# Designing a minibinder against an invasion associated locus B family protein

The target is an invasion associated locus B family protein from Magnetovibrio.

Target sequence: MIRNLTPLSAGMALAVFLTFASPLPPAHAEALADNGAWQAIKELENGKPVCVMSAEPSKSEGNYTQRDTVLAIISHRVHEKRIGEVGIQIGYTFAAKSEAIATIDGKSEFKLFTQGGHAWAYDADADKALIAAMKAGTQMVVKGTSSRGTETTDTFSLSGFTATLNAINTACGVK

Starting binder sequence: MSFFDDLEEDIDYLVEAPDRLFGIYKDLARRHGISVADVVDFLDRYLEGSSDGDVDPDVLEAVRRFRDRFADLMQ

The predicted pose of the binder on its target:
């Protein structure tokens, strides 16, 4: 006659004990969206939420032999009032004082200043204009020049851009 | 080392993109463990070294504003 021991609530107690079993590094982001070419996460930066969306290019052209990761990035750092910041991680070091050019659907051109391996819109109004063009567009073509003189052209699909932007706006409380 | 070398290279951009560069270099300093005080000290030394009139006054004013924004973070 056997007490069938049902370890009741062991799942909840075990989850608590596993959480305290070792100091875990706080090292992961919350997945927010994955729409078309675009994916989004929410992460912590000094204990404050940051929402980031990114895409890899659908096509990359240039006479290079090695290149680091290429991303188009939109971020929200609400606690710093930095909303909808557009950045391009180009995978090389830009030629000094060069500008990158982002073109939406072969029509709307946006000049981006370069710093190291990144290109940025010059201010928040330029960010807003570029994002508006991306919401209305189908592809973005980014042209840049490396510190070695290599010219590159990267094509980003804008499929899923608006849906992913809406996801990071919601997650970070941006209208 | 490369943080301050990059910042010195970007000084001229402070006229055109002051808010963007403040955000960029605040993020870089945090990422590389560079204190706000060290950034302010570098900019103060830049301003002192530029007092002989070699640098455009608009650039110097942009550097002063940039320095003051970093100094405000220490409060």
């Amino acid at each position: 006659m056997i007490r069938n021991l049902t370890p009741l609530s062991a799942g909840m107690a075990l989850a608590v004990f596993l959480t305290f079993a070792s100091p875990l590094p706080p090292a992961h982001a919350e997945a927010l969206a994955d729409n078309g070419a675009w994916q989004a996460i929410k992460e912590l930066e000094n204990g404050k939420p940051v929402c980031v969306m990114s895409a890899e290019p659908s096509k990359s052209e240039g006479n290079y032999t090695q290149r680091d990761t290429v991303l188009a990035i939109i971020s929200h750092r609400v606690h710093e009032k930095r909303i909808g910041e557009v950045g391009i991680q180009i995978g090389y070091t830009f030629a000094a004082k060069s500008e990158a050019i982002a073109t939406i659907d072969g029509k709307s051109e946006f000049k981006l200043f370069t710093q190291g391996g990144h290109a940025w819109a010059y201010d928040a109004d330029a960010d807003k204009a570029l994002i508006a063009a991306m919401k209305a567009g189908t592809q973005m073509v980014v042209k840049g020049t490396s510190s070695r003189g290599t010219e590159t052209t990267d094509t980003f699909s804008l499929s899923g851009f608006t849906a992913t932007l809406n996801a990071i706006n919601t997650a970070c409380g941006v209208k | 080392m490369s943080f301050f070398d990059d910042l010195e290279e970007d000084i001229d951009y402070l006229v055109e993109a002051p808010d963007r560069l403040f955000g960029i270099y605040k993020d870089l300093a945090r990422r590389h463990g560079i204190s706000v005080a060290d950034v302010v000290d570098f900019l103060d030394r830049y301003l002192e070294g530029s007092s002989d009139g070699d640098v455009d006054p608009d650039v110097l004013e942009a550097v002063r504003r940039f320095r003051d924004r970093f100094a405000d973070l220490m409060q």

All structures and binding outcomes below come from computation, and none has been measured.

## Round 1: R20->T and Y25->A

Binder R20 lies against target E85, F113 and W120, hydrogen-bonds to the A121 backbone and forms a salt bridge with D127. Binder Y25 hydrogen-bonds to target Q115. What happens when both shrink?

Prediction: The variant is predicted to bind far worse than the starting design, which remains the current lead. No reliable pose emerges, and either mutation could be responsible.

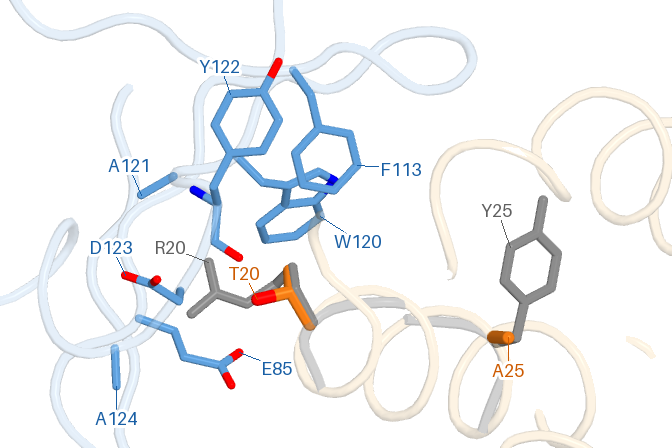
R20->T and Y25->A overlaid on the earlier pose near target E85, F113 and W120, with old side chains gray, new ones orange and target residues blue. These views use one predicted model apiece and draw its polar contacts as dashes; the text follows the consensus of the predictions, so the two can differ.

## Round 2: E16->K and R20->K

Binder E16 rests against target Y122, while binder R20 pairs with target D127. What does lysine do at both positions?

Prediction: This design is predicted to bind far better and becomes the current lead. K16 still meets Y122. K20 keeps the links to target E85, F113, A121 and D127, trading W120 for D123, while binder Y25 loses its hydrogen bond. Added positive charge may suit this acidic region, or lysine may fit better than arginine; the effects cannot be separated.

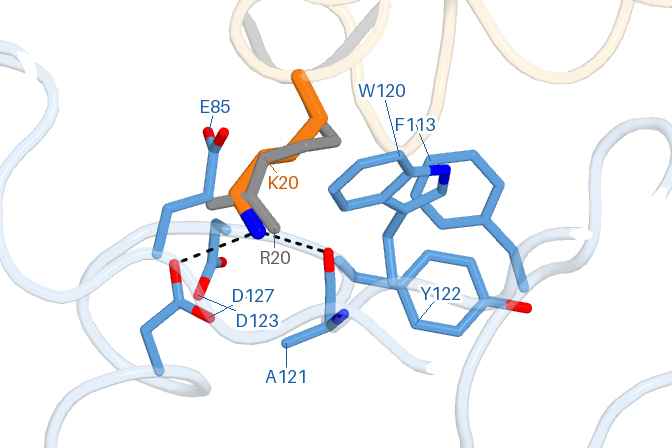
R20->K among target E85, F113, A121, D123 and D127.

## Round 3: A17->I and R30->W

Binder A17, in a loop, touches target F113 and Y122. Binder R30 contacts target N46 and forms a salt bridge with E45. How do bulky hydrophobic replacements fare?

Prediction: Binding is predicted to be worse, so neither is kept. I17 meets the same rings, and W30 hydrogen-bonds to N46 but cannot pair with E45. Binder Y13 also loses contact with F113, possibly through crowding.

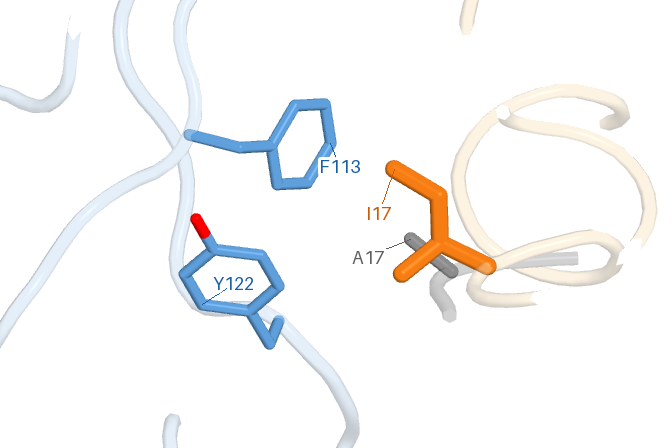
A17->I beside target F113 and Y122.

## Round 4: K20->Y and I24->E

Binder K20 pairs with target D127. One helical turn along, I24 sits against target F113 and W120. What follows from tyrosine and glutamate here?

Prediction: The pair is predicted to bind far worse and is dropped. There is no dependable pose, but removing a salt bridge and placing a charge against aromatic rings could both be costly.

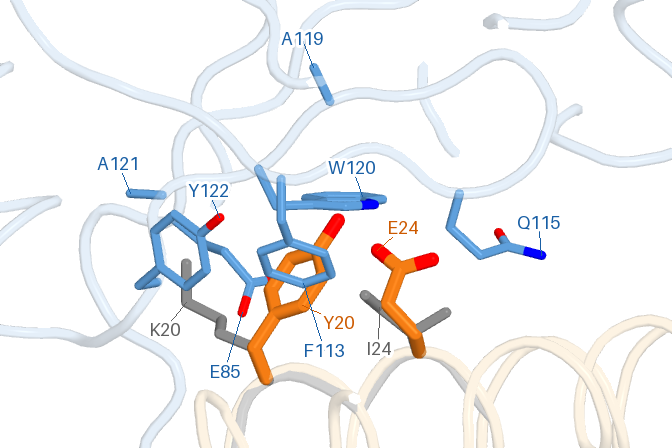
K20->Y and I24->E overlaid on the earlier pose near target E85, F113 and W120.

## Round 5: E8->G

E8, in the binder's first helix, has no lasting target contact. Does removing its side chain matter?

Prediction: Predicted binding is about the same, and the current lead stays. G8 makes no lasting contact either.

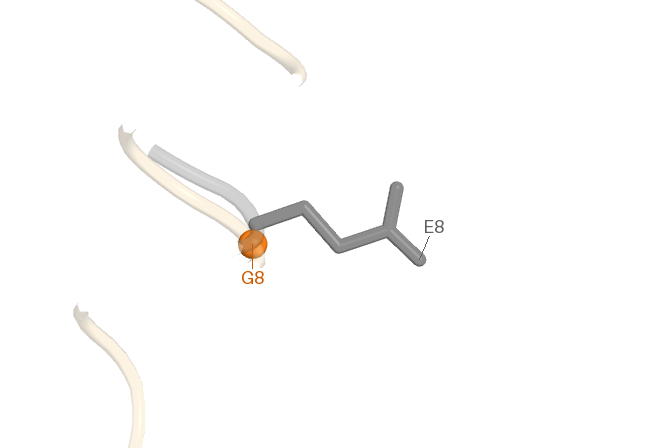
E8->G, with no target residue near enough to show.

## Round 6: L28->M and R31->F

Binder L28 grazes target Q115, and binder R31 has no regular partner on the target. What do methionine and phenylalanine change?

Prediction: The variant is predicted to bind about as well and is not kept. M28 reaches target F20, F31 meets target T19 and F20, and binder D6 hydrogen-bonds to Q115. These extra contacts bring no evident benefit.

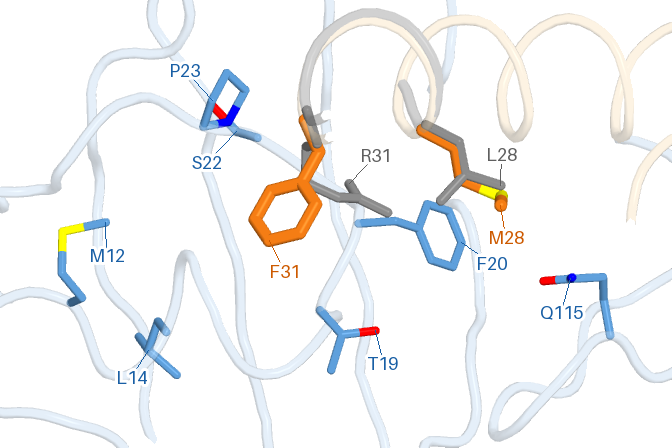
L28->M and R31->F near target T19, F20 and Q115.

## Round 7: L21->Q and R30->S

Binder L21 leans on target F113, and binder R30 engages target E45 and N46. How do neutral polar residues compare?

Prediction: Little changes in predicted binding, so the current lead stands. Q21 hydrogen-bonds to target Q115, which binder D10 now touches too, while S30 only brushes N46. The gains may offset the lost packing and salt bridge.

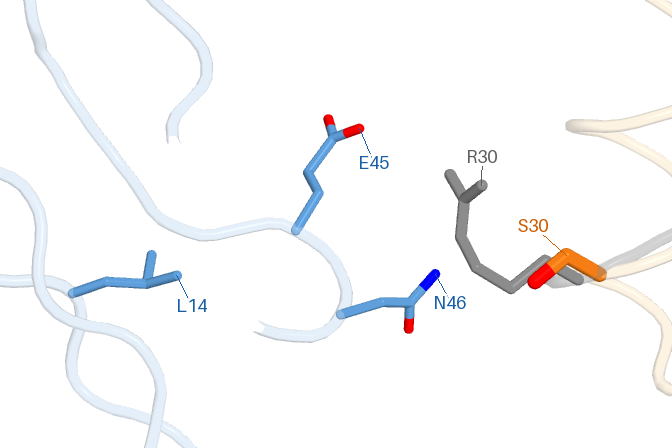
R30->S near target E45 and N46.

## Round 8: L28->E

Binder L28 makes only glancing contact with target Q115. What does a negative charge do here?

Prediction: The design is predicted to bind about the same, and L28 stays. E28 finds no stable partner, suggesting a peripheral position.

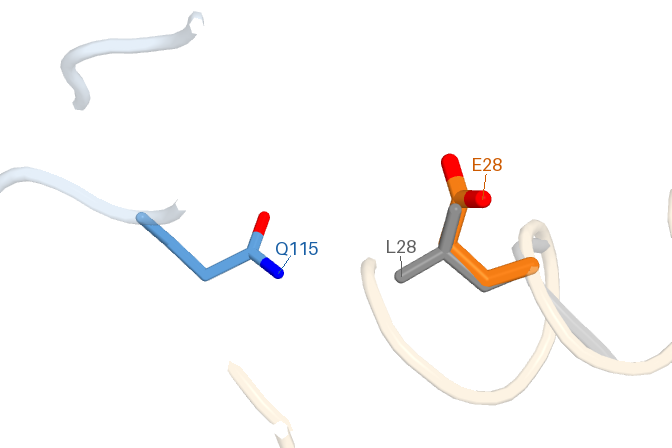
L28->E near target Q115.

## Round 9: K20->S

Binder K20 touches target E85, F113 and D123 and bonds with the A121 backbone and D127. What happens with serine as the only mutation?

Prediction: Far worse binding is predicted, with no trustworthy pose, and K20 stays. This isolates position 20: serine probably lacks both the reach and the charge for this acidic site.

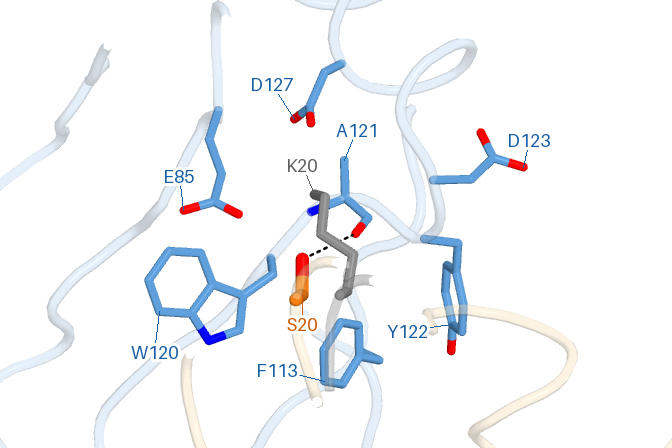
K20->S among target E85, F113, A121 and D127.

## Round 10: K20->N and G23->N

Binder K20 bridges to target D127, while binder G23 skims target R82. How does asparagine fare at both?

Prediction: The variant is predicted to bind far worse and is discarded. N20 retains target F113 and the A121 hydrogen bond but loses the salt bridge, again suggesting a need for length and charge. N23 rests against R82, and binder K26 now lies near that arginine, possibly adding repulsion.

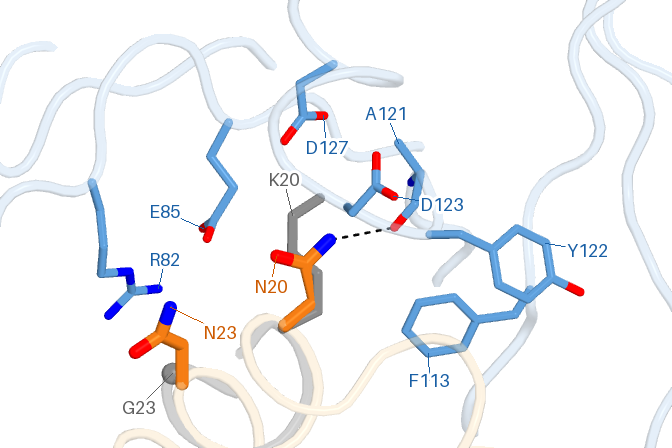
K20->N and G23->N with target R82, F113, A121 and D127.

## Round 11: Y13->N

Y13, in the binder's second helix, lies against target F113. What comes of exchanging its ring for a small amide?

Prediction: The design is predicted to bind better and becomes the current lead. N13 only lightly touches target F113 and Y122, so the contacts do not explain the gain.

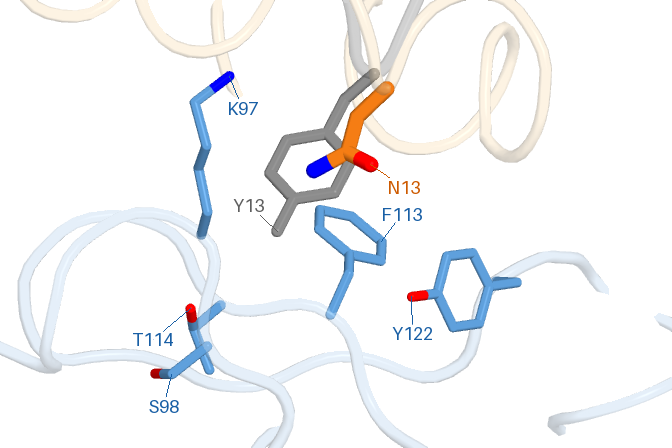
Y13->N near target F113, T114 and Y122.

## Round 12: D27->S and R30->K

Binder D27 forms a salt bridge with target R82, close to the like charges of E45 and E80. Binder R30 pairs with E45. How do serine and lysine suit this charged patch?

Prediction: The variant is predicted to bind worse and is set aside. S27 hydrogen-bonds to E80 and R82, and K30 just reaches target N46. Both salt bridges disappear, as does one between binder K26 and E80, and hydrogen bonds probably cannot compensate.

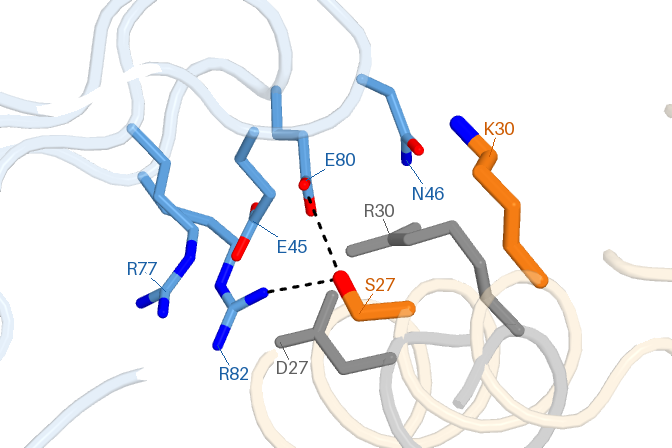
D27->S and R30->K with target E45, N46, E80 and R82.

## Round 13: E9->Q and N13->Q

Binder E9 brushes target A96 and K97, and binder N13 grazes target F113 and Y122. What do two glutamines do?

Prediction: Predicted binding is essentially unchanged, and neither is adopted. Q9 remains marginal, while Q13 meets F113 and hydrogen-bonds to the target T114 backbone. Position 13 seems to accept either amide.

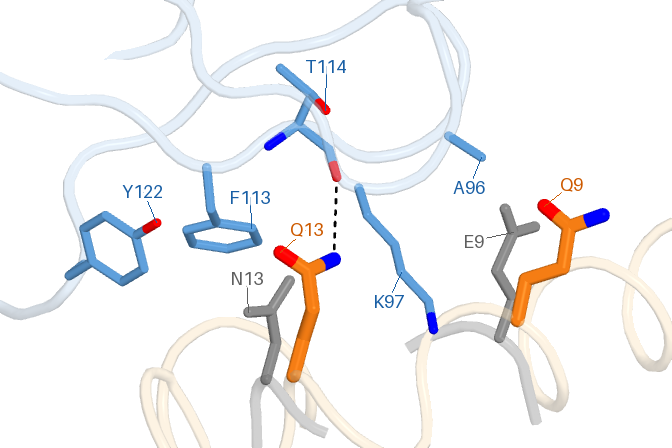
E9->Q and N13->Q near target A96, K97, F113 and T114.

## Round 14: N13->M and D27->Y

Binder N13 sits at the edge of target F113, and binder D27 pairs with target R82. What follows from larger, less polar residues?

Prediction: This pair is predicted to bind worse, leaving the current lead in place. The pose shifts, with M13 against F113 and Y27 scarcely reaching target T19. Losing the R82 salt bridge may contribute, as in round 12.

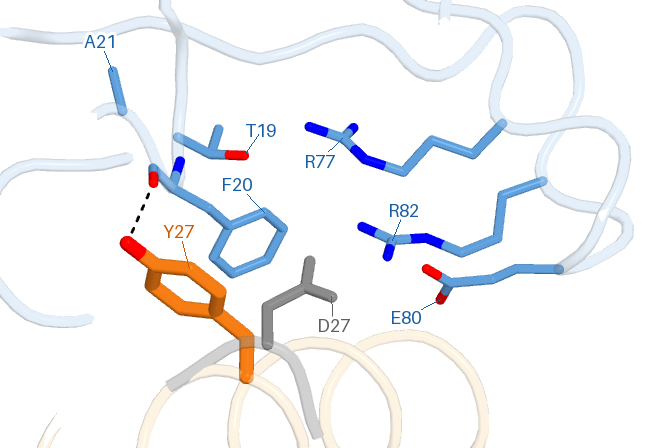
D27->Y near target T19, R77, E80 and R82.

## Round 15: L21->I and Y25->F

Binder L21 contacts target F113, and binder Y25 lightly touches target Q115. What is the effect of moving a branch and removing a hydroxyl?

Prediction: Binding is predicted to be far worse, and both are dropped. I21 still meets F113 and F25 rests on Q115, so the contacts leave this large loss unexplained.

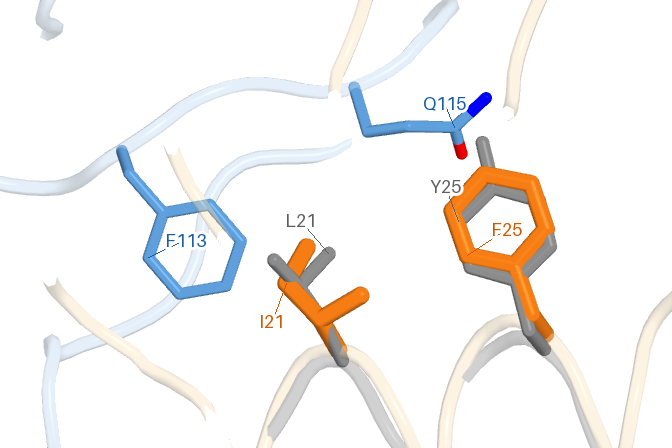
L21->I and Y25->F beside target F113 and Q115.

## Round 16: E9->I and L21->M

Binder E9 skims target A96 and K97, while binder L21 sits on target F113. How do isoleucine and methionine compare?

Prediction: The variant is predicted to bind better and becomes the current lead. I9 settles against A96, and M21 spans target F113 and Q115. The backbone of binder D6 hydrogen-bonds to Q115, while binder D10 touches A96 and hydrogen-bonds to the K97 backbone. Broader packing may explain the gain, though neither mutation is tested alone.

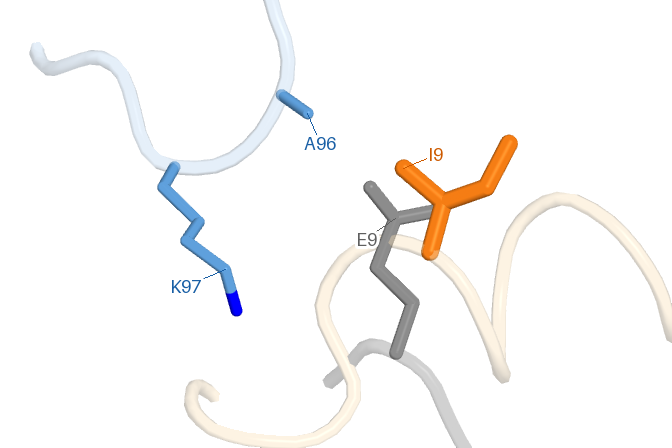
E9->I beside target A96 and K97.

## Round 17: E8->G and R65->N

Neither binder E8 nor R65, in the fifth helix, stays in contact with the target. Does replacing them matter?

Prediction: Worse binding is predicted, so the current lead holds. G8 grazes target Q115 and G116, and N65 has no target partner. Binder D10 gains a salt bridge with target K97, but the A96 packing and binder D6's bond to Q115 vanish. Glycine, harmless in round 5, may loosen a helix that now engages the target.

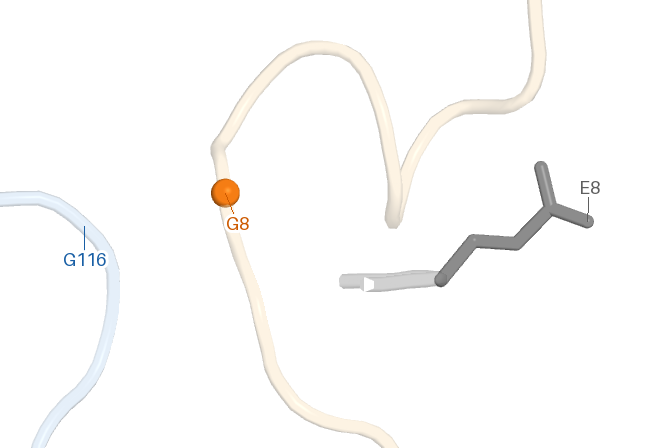
E8->G near target G116, with the old binder overlaid on the new pose.

## Round 18: E8->G and L43->I

Binder L43, in the fourth helix, also lacks a regular target contact. What happens when isoleucine there accompanies E8->G?

Prediction: The design is predicted to bind worse and is not kept. Neither new residue engages the target, yet the pose shifts, with the same gain and losses elsewhere as in round 17. That points toward the shared glycine, without excluding the other mutations.

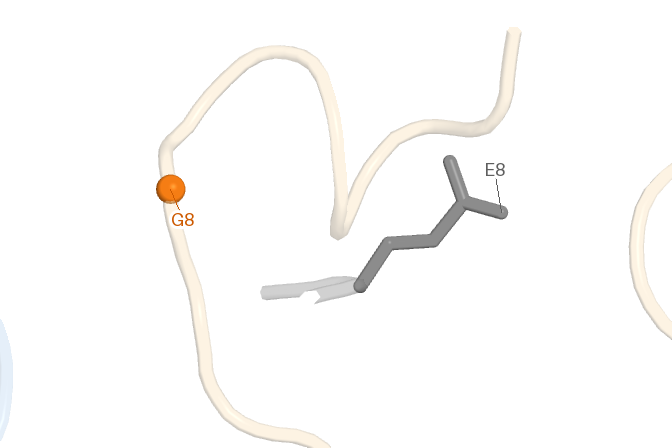
E8->G with the old binder overlaid on the new pose and no target residue in range.

## The final design: E9->I, Y13->N, E16->K, R20->K and L21->M

The best design overall comes from round 16. It is predicted to bind far better than the start, with a confidently modelled interface.

Final binder sequence: MSFFDDLEIDIDNLVKAPDKMFGIYKDLARRHGISVADVVDFLDRYLEGSSDGDVDPDVLEAVRRFRDRFADLMQ

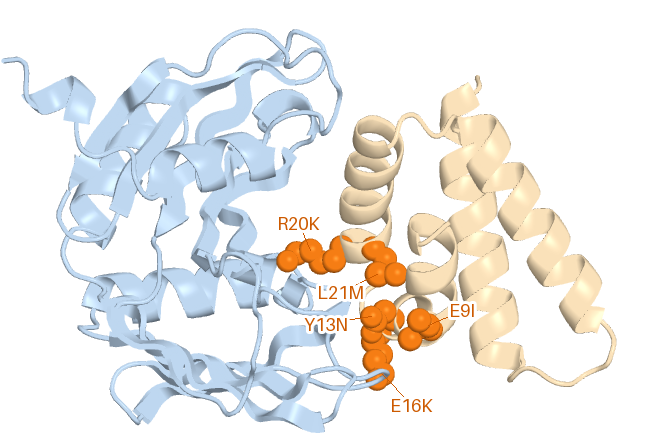
The final complex, with the target pale blue, the binder pale orange and mutated side chains as orange spheres.

## What this target wants from a binder

The predictions most clearly favor a long, positive side chain at binder position 20, reaching target D127 and the A121 backbone. Lysine there together with K16 fares best, while every variant with a neutral residue at 20 is predicted to bind far worse.

Around this anchor, the predictions favor nonpolar binder residues A17, M21 and I24 against the target's aromatic patch of F113, W120 and Y122, with binder I9 on target A96. Position 13 prefers an amide to tyrosine. In the final model, binder N13 hydrogen-bonds to the target T114 backbone and, like binder Y25, to Q115.

At the charged edge, the favored arrangement pairs binder K26 with target E80, binder D27 with target R77 and R82, and binder R30 with target E45, although R30 is replaceable in one combination. Extra contacts from binder positions 28 and 31 offer no predicted gain.

The predictions argue for caution with bulk at 17, a charge at 24, removal of D27, combining I21 with F25, and glycine in the first helix once it touches the target. Each of these cautions rests on paired mutations.